# Single-residue edits in a nanobody against a *Pythium insidiosum* ABC transporter domain

The target is an ABC transporter domain-containing protein from *Pythium insidiosum*.

Target sequence: MLFSGTLRFNMDPFNEKNDAELWDVLKKVHLYDVVQRWGCGLEYEIAEKGENLSVGQRQLLCIARALIRESKLWRQ

Starting nanobody, numbered sequentially along the chain: QVQLQESGGGLVQAGGSLRLSCAAAGRIPDNYVMGWFRQAPGKEREFVGTMHWAIGITYYADSVKGRFIISRDNAKNTVYLQMNSLKPEDTAVYYCAAYDVGYPPGEDYEYWGQGTQVTVSS

Every structure and every binding outcome described here was computed; none was measured in an assay.

## V101T in CDR3

The first edit, V101T, replaced a valine in CDR3 with threonine. The variant was predicted to outperform the starting design, and it became the reference. Val101 had packed against the target's Gly56, Gln57 and Leu60. Thr101 kept Gly56 and Leu60 but no longer packed on Gln57, and Ile55 in CDR2 lost its contact with the target's Val29. The contact list therefore shrank, and does not itself explain the gain. Threonine is close to valine in size but carries a hydroxyl, which may suit the mixed polar and nonpolar surface here.

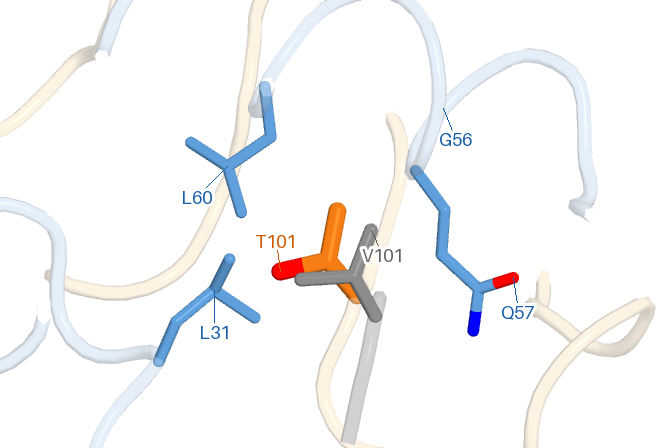
V101T in close-up, with the old side chain in gray, the new one in orange and the target's Leu31, Gly56, Gln57 and Leu60 in blue. Only one of the repeated predictions is pictured each time, with dashes for its possible hydrogen bonds; the discussion ignores those that don't recur across predictions.

## D108L in CDR3

D108L put leucine in place of an aspartate late in CDR3. Its predicted engagement with the target was heavily impaired, so the reference stayed as it was. The Asp108 side chain had formed hydrogen bonds with Ser54 and with the backbone of Gly56, while also packing on Ser54. The model could not place the leucine variant reliably, so its contacts cannot be compared. Leucine has no polar group with which to replace those hydrogen bonds, a likely reason for the large predicted loss.

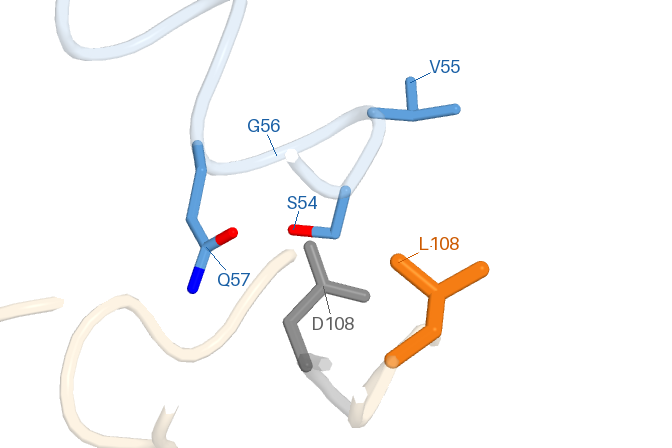
D108L laid onto the earlier design's pose, near the target's Ser54, Val55, Gly56 and Gln57.

## Y99L in CDR3

Y99L exchanged a CDR3 tyrosine for leucine. The binding call was much weaker than for the reference, which was retained. Tyr99 had packed across the target's Val55, Gly56 and Gln59, where a helix begins after the Asn52 to Ser54 loop. No trustworthy placement emerged for the variant. Leucine is nonpolar but smaller than tyrosine, and lacks both the aromatic ring and the hydroxyl; losing that combination probably cost the binder part of its hold on this surface.

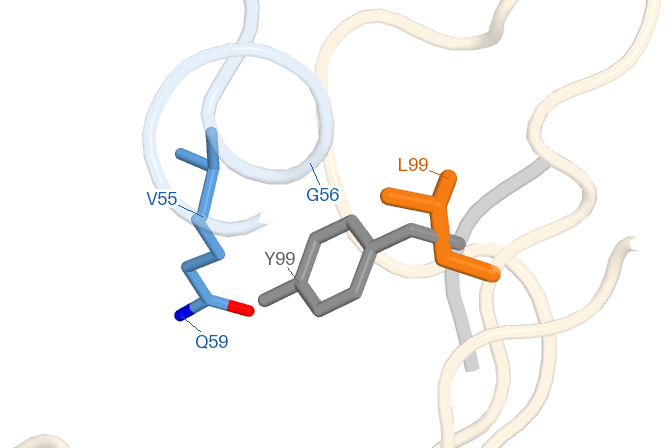
Y99L in close-up, with the target's Val55, Gly56 and Gln59.

## H52I in CDR2

H52I replaced a CDR2 histidine with isoleucine. The model expected diminished binding, by a plain margin, and the edit was not carried forward. The His52 side chain had hydrogen-bonded to the backbone of the target's Val29 and packed on Val29 and Ile63. The variant's own interface was predicted too uncertainly to interpret. Isoleucine could in principle still pack against nonpolar neighbors, but its side chain cannot form a hydrogen bond, which may account for the loss.

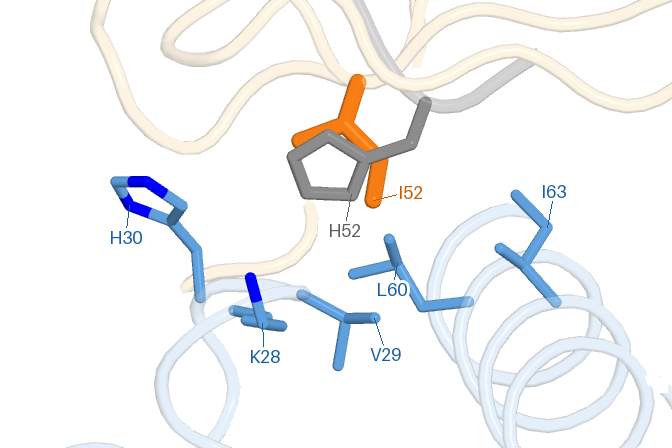
H52I in close-up, with the target's Lys28, Val29, His30, Leu60 and Ile63.

## P105V in CDR3

P105V changed a CDR3 proline to valine. With this edit applied, binding was predicted to be enhanced, and the variant, now carrying V101T and P105V, became the reference. Pro105 had packed on the target's Trp38 and Tyr44, and Val105 packed on the same pair. Two hydrogen bonds disappeared nearby: one from the backbone of Tyr103 to Trp38, and one between the backbones of Gly106 and the target's Asn52. The improvement thus came despite a shorter list of contacts. Valine preserves a compact nonpolar group beside the two aromatic residues, and its different shape may fit them better.

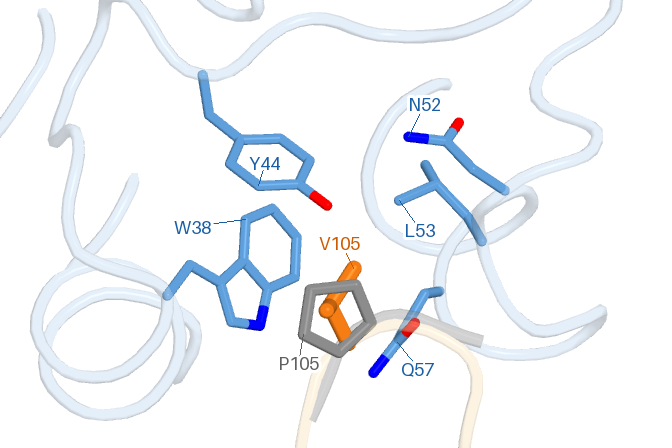
P105V in close-up, with the target's Trp38, Tyr44, Asn52, Leu53 and Gln57.

## Y99R in CDR3

Y99R returned to Tyr99, this time substituting arginine. The outcome for predicted engagement was a large loss, and the reference was unchanged. Tyrosine had again been packing on Val55, Gly56 and Gln59 of the target. The arginine variant had no dependable pose, leaving its contacts unknown. Arginine is long enough to span a similar distance, but it is charged and has no aromatic ring, so it is probably a poor substitute on this surface.

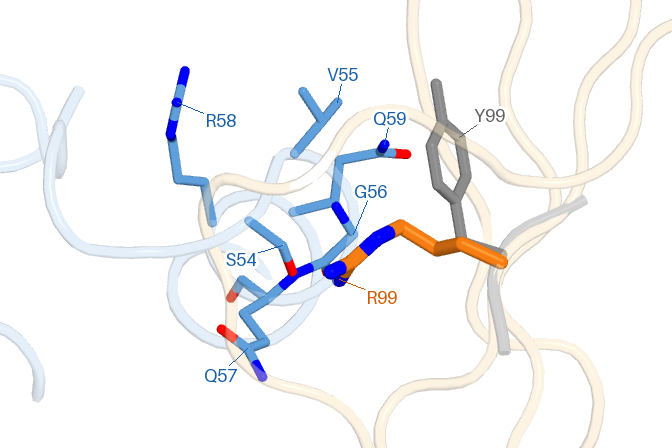
Y99R laid onto the earlier design's pose, near the target's Ser54, Val55, Gly56, Arg58 and Gln59, with Gln57 alongside.

## G106K in CDR3

G106K placed a lysine where CDR3 had a glycine. The variant was predicted to fall far below the reference, which remained in place. Gly106 had offered the target no side chain; its contribution was a hydrogen bond from its backbone to Gln57. The model gave no clear answer as to where the lysine variant would sit. A long, charged side chain at a position that had none could crowd the loop against the target, a plausible cause of the predicted loss.

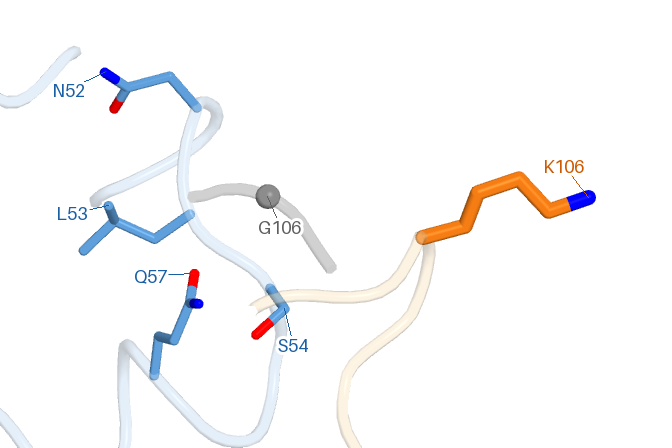
G106K laid onto the earlier design's pose, near the target's Asn52, Leu53, Ser54 and Gln57.

## D30S in CDR1

D30S replaced an aspartate in CDR1 with serine. Predicted engagement was essentially preserved, and since the edit brought no clear gain, the reference stayed. Asp30 had only grazed the target's His30, and Ser30 did the same. The edit removed a negative charge and shortened the side chain, yet the predicted outcome hardly moved. With so little contact before or after, this position probably contributes little to binding.

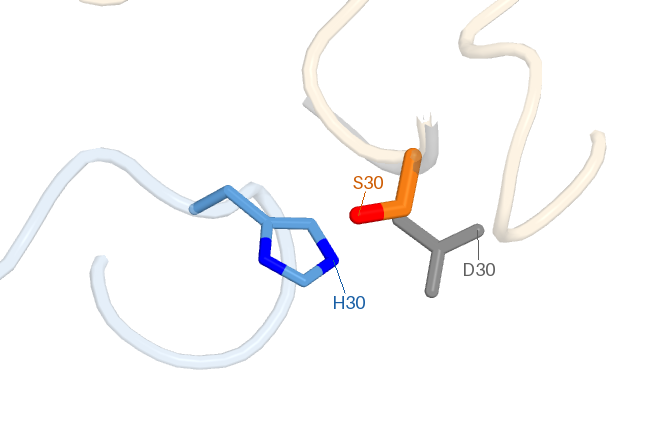
D30S in close-up, with the target's His30.

## G102S in CDR3

G102S gave a CDR3 glycine the small, polar side chain of serine. The binding call was strongly weakened relative to the reference, and the edit was dropped. The backbone of Gly102 had hydrogen-bonded to the target's Arg37. The variant's pose was too uncertain to show whether that bond survived. Serine is small, but it still adds bulk and restricts the backbone more than glycine does, so the loop may no longer have been able to adopt its former shape.

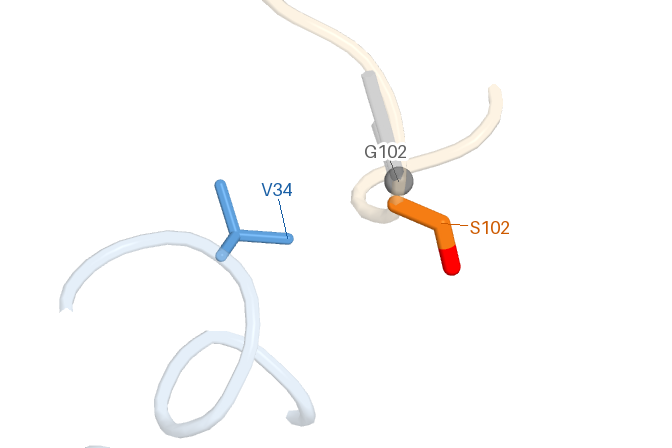
G102S laid onto the earlier design's pose, near the target's Val34.

## I57M in CDR2

I57M swapped a CDR2 isoleucine for methionine. The model expected binding to be about the same, and the reference was kept. Ile57 had packed on the target's Ile63 and Leu67. Met57 retained both and also reached Ala66 and Glu70. The additional contacts did not translate into a predicted gain. Methionine is nonpolar like isoleucine but more flexible, and the cost of holding it in place may have offset the wider reach.

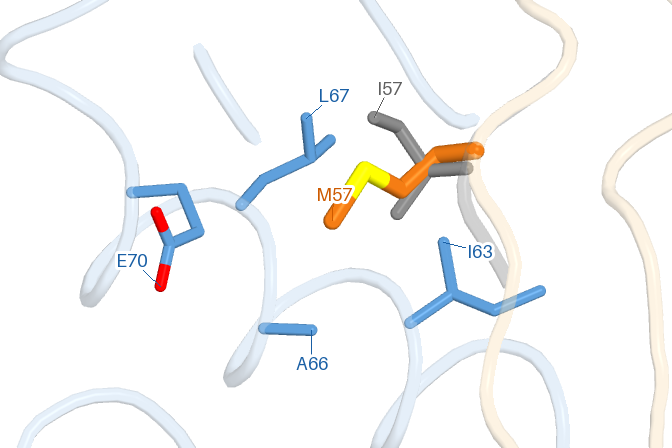
I57M in close-up, with the target's Ile63, Ala66, Leu67 and Glu70.

## T58V in CDR2

T58V replaced a CDR2 threonine with valine, exchanging a hydroxyl for a methyl group. Binding was presumably maintained, with no clear difference from the reference, which was not replaced. Both Thr58 and Val58 made only marginal contact with the target's Ala66. Elsewhere, the hydrogen bond from the backbone of Glu107 to Gln57 was lost, without any clear predicted penalty. The two side chains are similar in size, and neither leans much on the target, which fits the flat result.

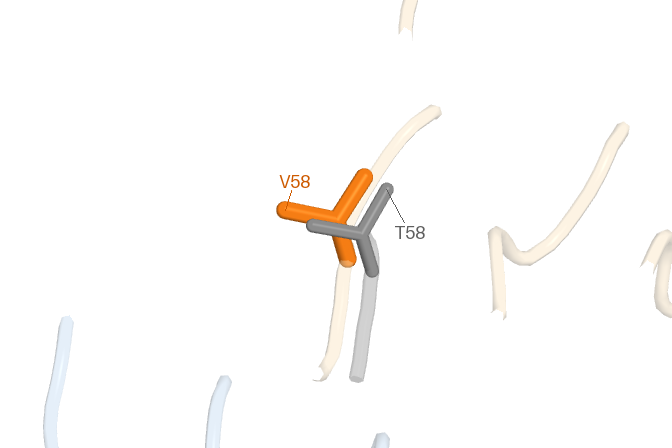
T58V in close-up, where no target residue lies near enough to be drawn.

## P104G in CDR3

P104G replaced a CDR3 proline with glycine. The outcome was a large predicted loss, and the proline was retained. The listed contribution of Pro104 was a hydrogen bond from its backbone to the target's Gln57, not a side-chain contact. The glycine variant could not be positioned with confidence, so the fate of that bond is unknown. Glycine has no side chain and is the most flexible residue, and a looser loop may have held this region less well.

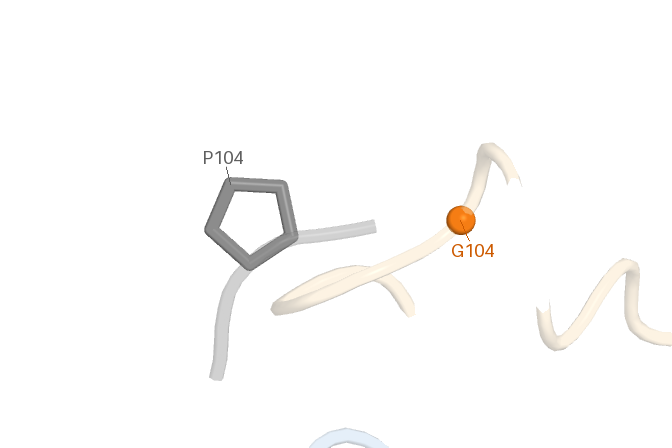
P104G laid onto the earlier design's pose, with no target residue close enough to be drawn.

## N31K in CDR1

N31K replaced a CDR1 asparagine with lysine. The variant was predicted to underperform the reference by a wide margin, and the reference stood. Asn31 had packed on the target's His30, in the loop between two helices. The lysine variant produced no interface firm enough to read. Lysine is longer than asparagine and adds a positive charge; either change may have been poorly tolerated beside His30, though the model does not separate the two.

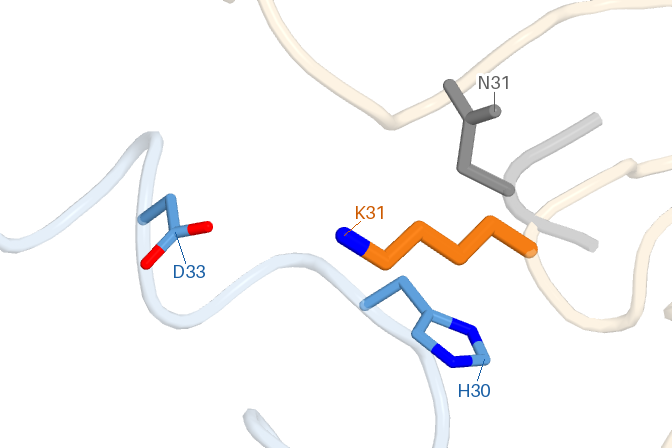
N31K in close-up, with the target's His30 and Asp33.

## P104R in CDR3

P104R put arginine at the CDR3 position held by Pro104. Predicted engagement was greatly enhanced, and the variant became the reference, now with V101T, P105V and P104R. The backbone of residue 104 still hydrogen-bonded to Gln57, and the arginine side chain had no listed contact of its own. Changes appeared around it: Thr101 gained a hydrogen bond to Gln57 but lost its packing on Gly56, Tyr103 gained packing on Asp33 but lost its backbone bond to Gln57, Ile57 gained packing on Ala66, and Glu107 lost a backbone bond to Ser54. These mixed shifts do not clearly explain so large a gain.

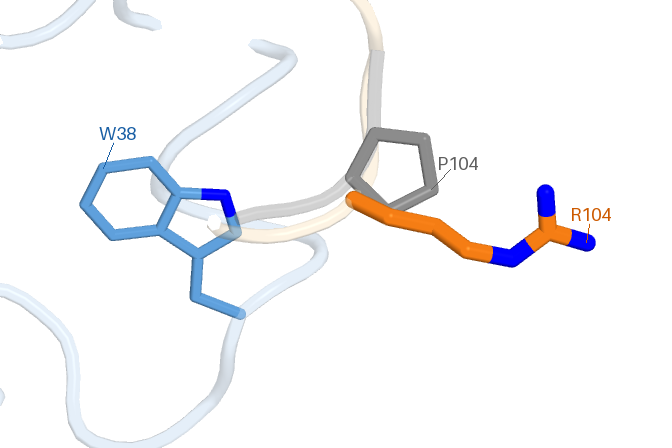
P104R in close-up, with the target's Trp38.

## Y99H in CDR3

Y99H exchanged Tyr99 for histidine. The binding call was far weaker than for the reference, which was left unchanged. Tyr99 had still been packing on the target's Val55, Gly56 and Gln59. No reliable pose was available for the variant. Histidine does have an aromatic ring, but it is smaller and more polar than tyrosine's, and it lacks the phenol hydroxyl. An aromatic ring alone therefore seems not to be enough at this position.

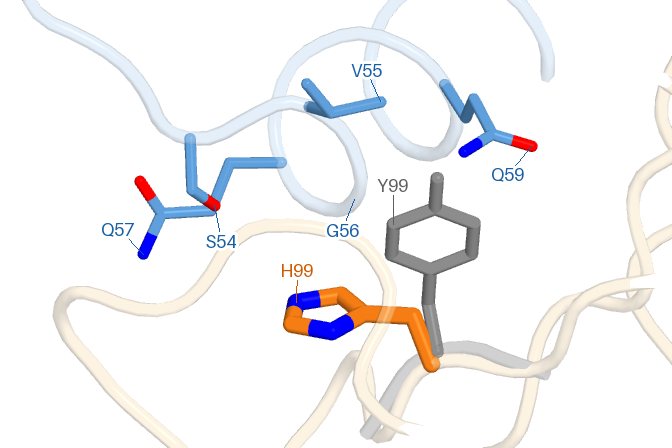
Y99H laid onto the earlier design's pose, near the target's Ser54, Val55, Gly56, Gln57 and Gln59.

## V105A in CDR3

V105A trimmed Val105 to alanine. The model expected sharply diminished binding, so valine was kept. Val105 had packed on the target's Trp38, Tyr44 and Leu53; Ala105 held on to the first two but lost Leu53. Farther away, His52 gained packing on Leu60 and Thr101 regained Gly56, while Thr101 lost its hydrogen bond to Gln57, Ile57 its contact with Ala66, and Tyr103 its contact with Asp33. Alanine is nonpolar but smaller, and probably filled this pocket less completely.

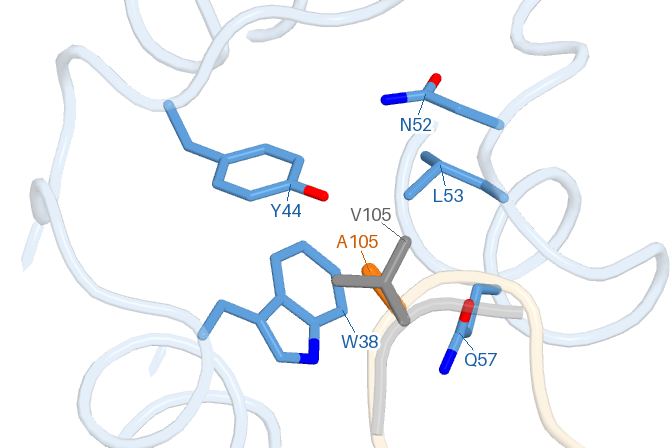
V105A in close-up, with the target's Trp38, Tyr44, Asn52, Leu53 and Gln57.

## T50V in CDR2

T50V replaced a CDR2 threonine with valine. With this edit, binding was presumably much reduced, and the threonine stayed. Thr50 had hydrogen-bonded to the target's Gln59 and packed on Gln59 and Ile63. Val50 merely brushed Gln59. Val33 and Phe47 also lost their packing on Gln59, and Ile57 lost Ala66, while the backbone of Glu107 gained a hydrogen bond to Ser54. Because valine nearly matches threonine in size, the missing hydroxyl is the likelier source of the trouble.

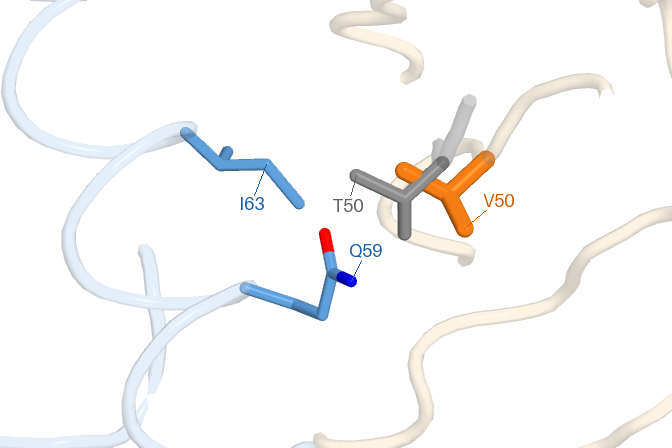
T50V in close-up, with the target's Gln59 and Ile63.

## The final design

The best design overall carried V101T, P104R and P105V, and was predicted to bind far better than the starting nanobody. Its interface was modelled with confidence.

Final nanobody: QVQLQESGGGLVQAGGSLRLSCAAAGRIPDNYVMGWFRQAPGKEREFVGTMHWAIGITYYADSVKGRFIISRDNAKNTVYLQMNSLKPEDTAVYYCAAYDTGYRVGEDYEYWGQGTQVTVSS

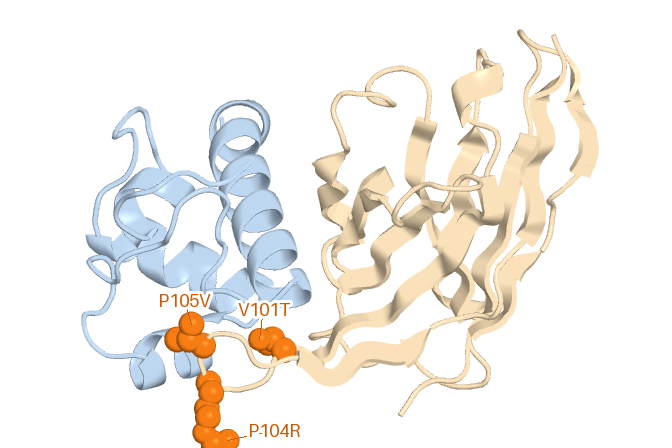
The whole final complex, with the target in pale blue, the binder in pale orange and the side chains that differ from the start as orange spheres.

## What this target wants from a binder

The predictions favor a CDR3 that grips the target's Asn52 to Gln59 stretch while reaching across to Trp38 and Tyr44. At position 99 they favor tyrosine: leucine, arginine and histidine were all predicted to be far worse, so neither nonpolar character, length nor an aromatic ring sufficed alone. At position 108 they favor aspartate, whose side chain hydrogen-bonds to Ser54 and nearby backbone; leucine was a poor replacement.

Beside Trp38, Tyr44 and Leu53, position 105 appears to want a compact nonpolar side chain with enough bulk. Valine was preferred to both proline and alanine. At 101, threonine was preferred to valine, although the contacts leave the reason open. At 104, arginine was strongly favored over proline, and glycine strongly disfavored against it. The arginine's benefit is unexplained, so it is safer to treat it as specific to this position than as a general call for positive charge. Lysine fared badly at both 31 and 106.

Glycines 102 and 106 are best left alone, judging by the single replacement tried at each. Both work through their backbones, and an added side chain may disturb the loop.

In CDR2, the predictions favor side chains that can hydrogen-bond: threonine at 50, facing Gln59, and histidine at 52, facing the backbone of Val29. Nonpolar replacements at both were predicted to weaken binding. Position 57 accepted either isoleucine or methionine against Ile63 and Leu67, and the edits tried at 30 and 58 made little difference, so these positions offer freedom but, so far, no gain.

Val33, Phe47, Tyr59 and Tyr103 also touch the target in the final model, but were never varied, so their importance remains untested. More broadly, a longer list of contacts did not reliably accompany better predicted binding. Several of the poorest variants also lacked a dependable pose, which makes the explanations for them more tentative than the predicted outcomes themselves.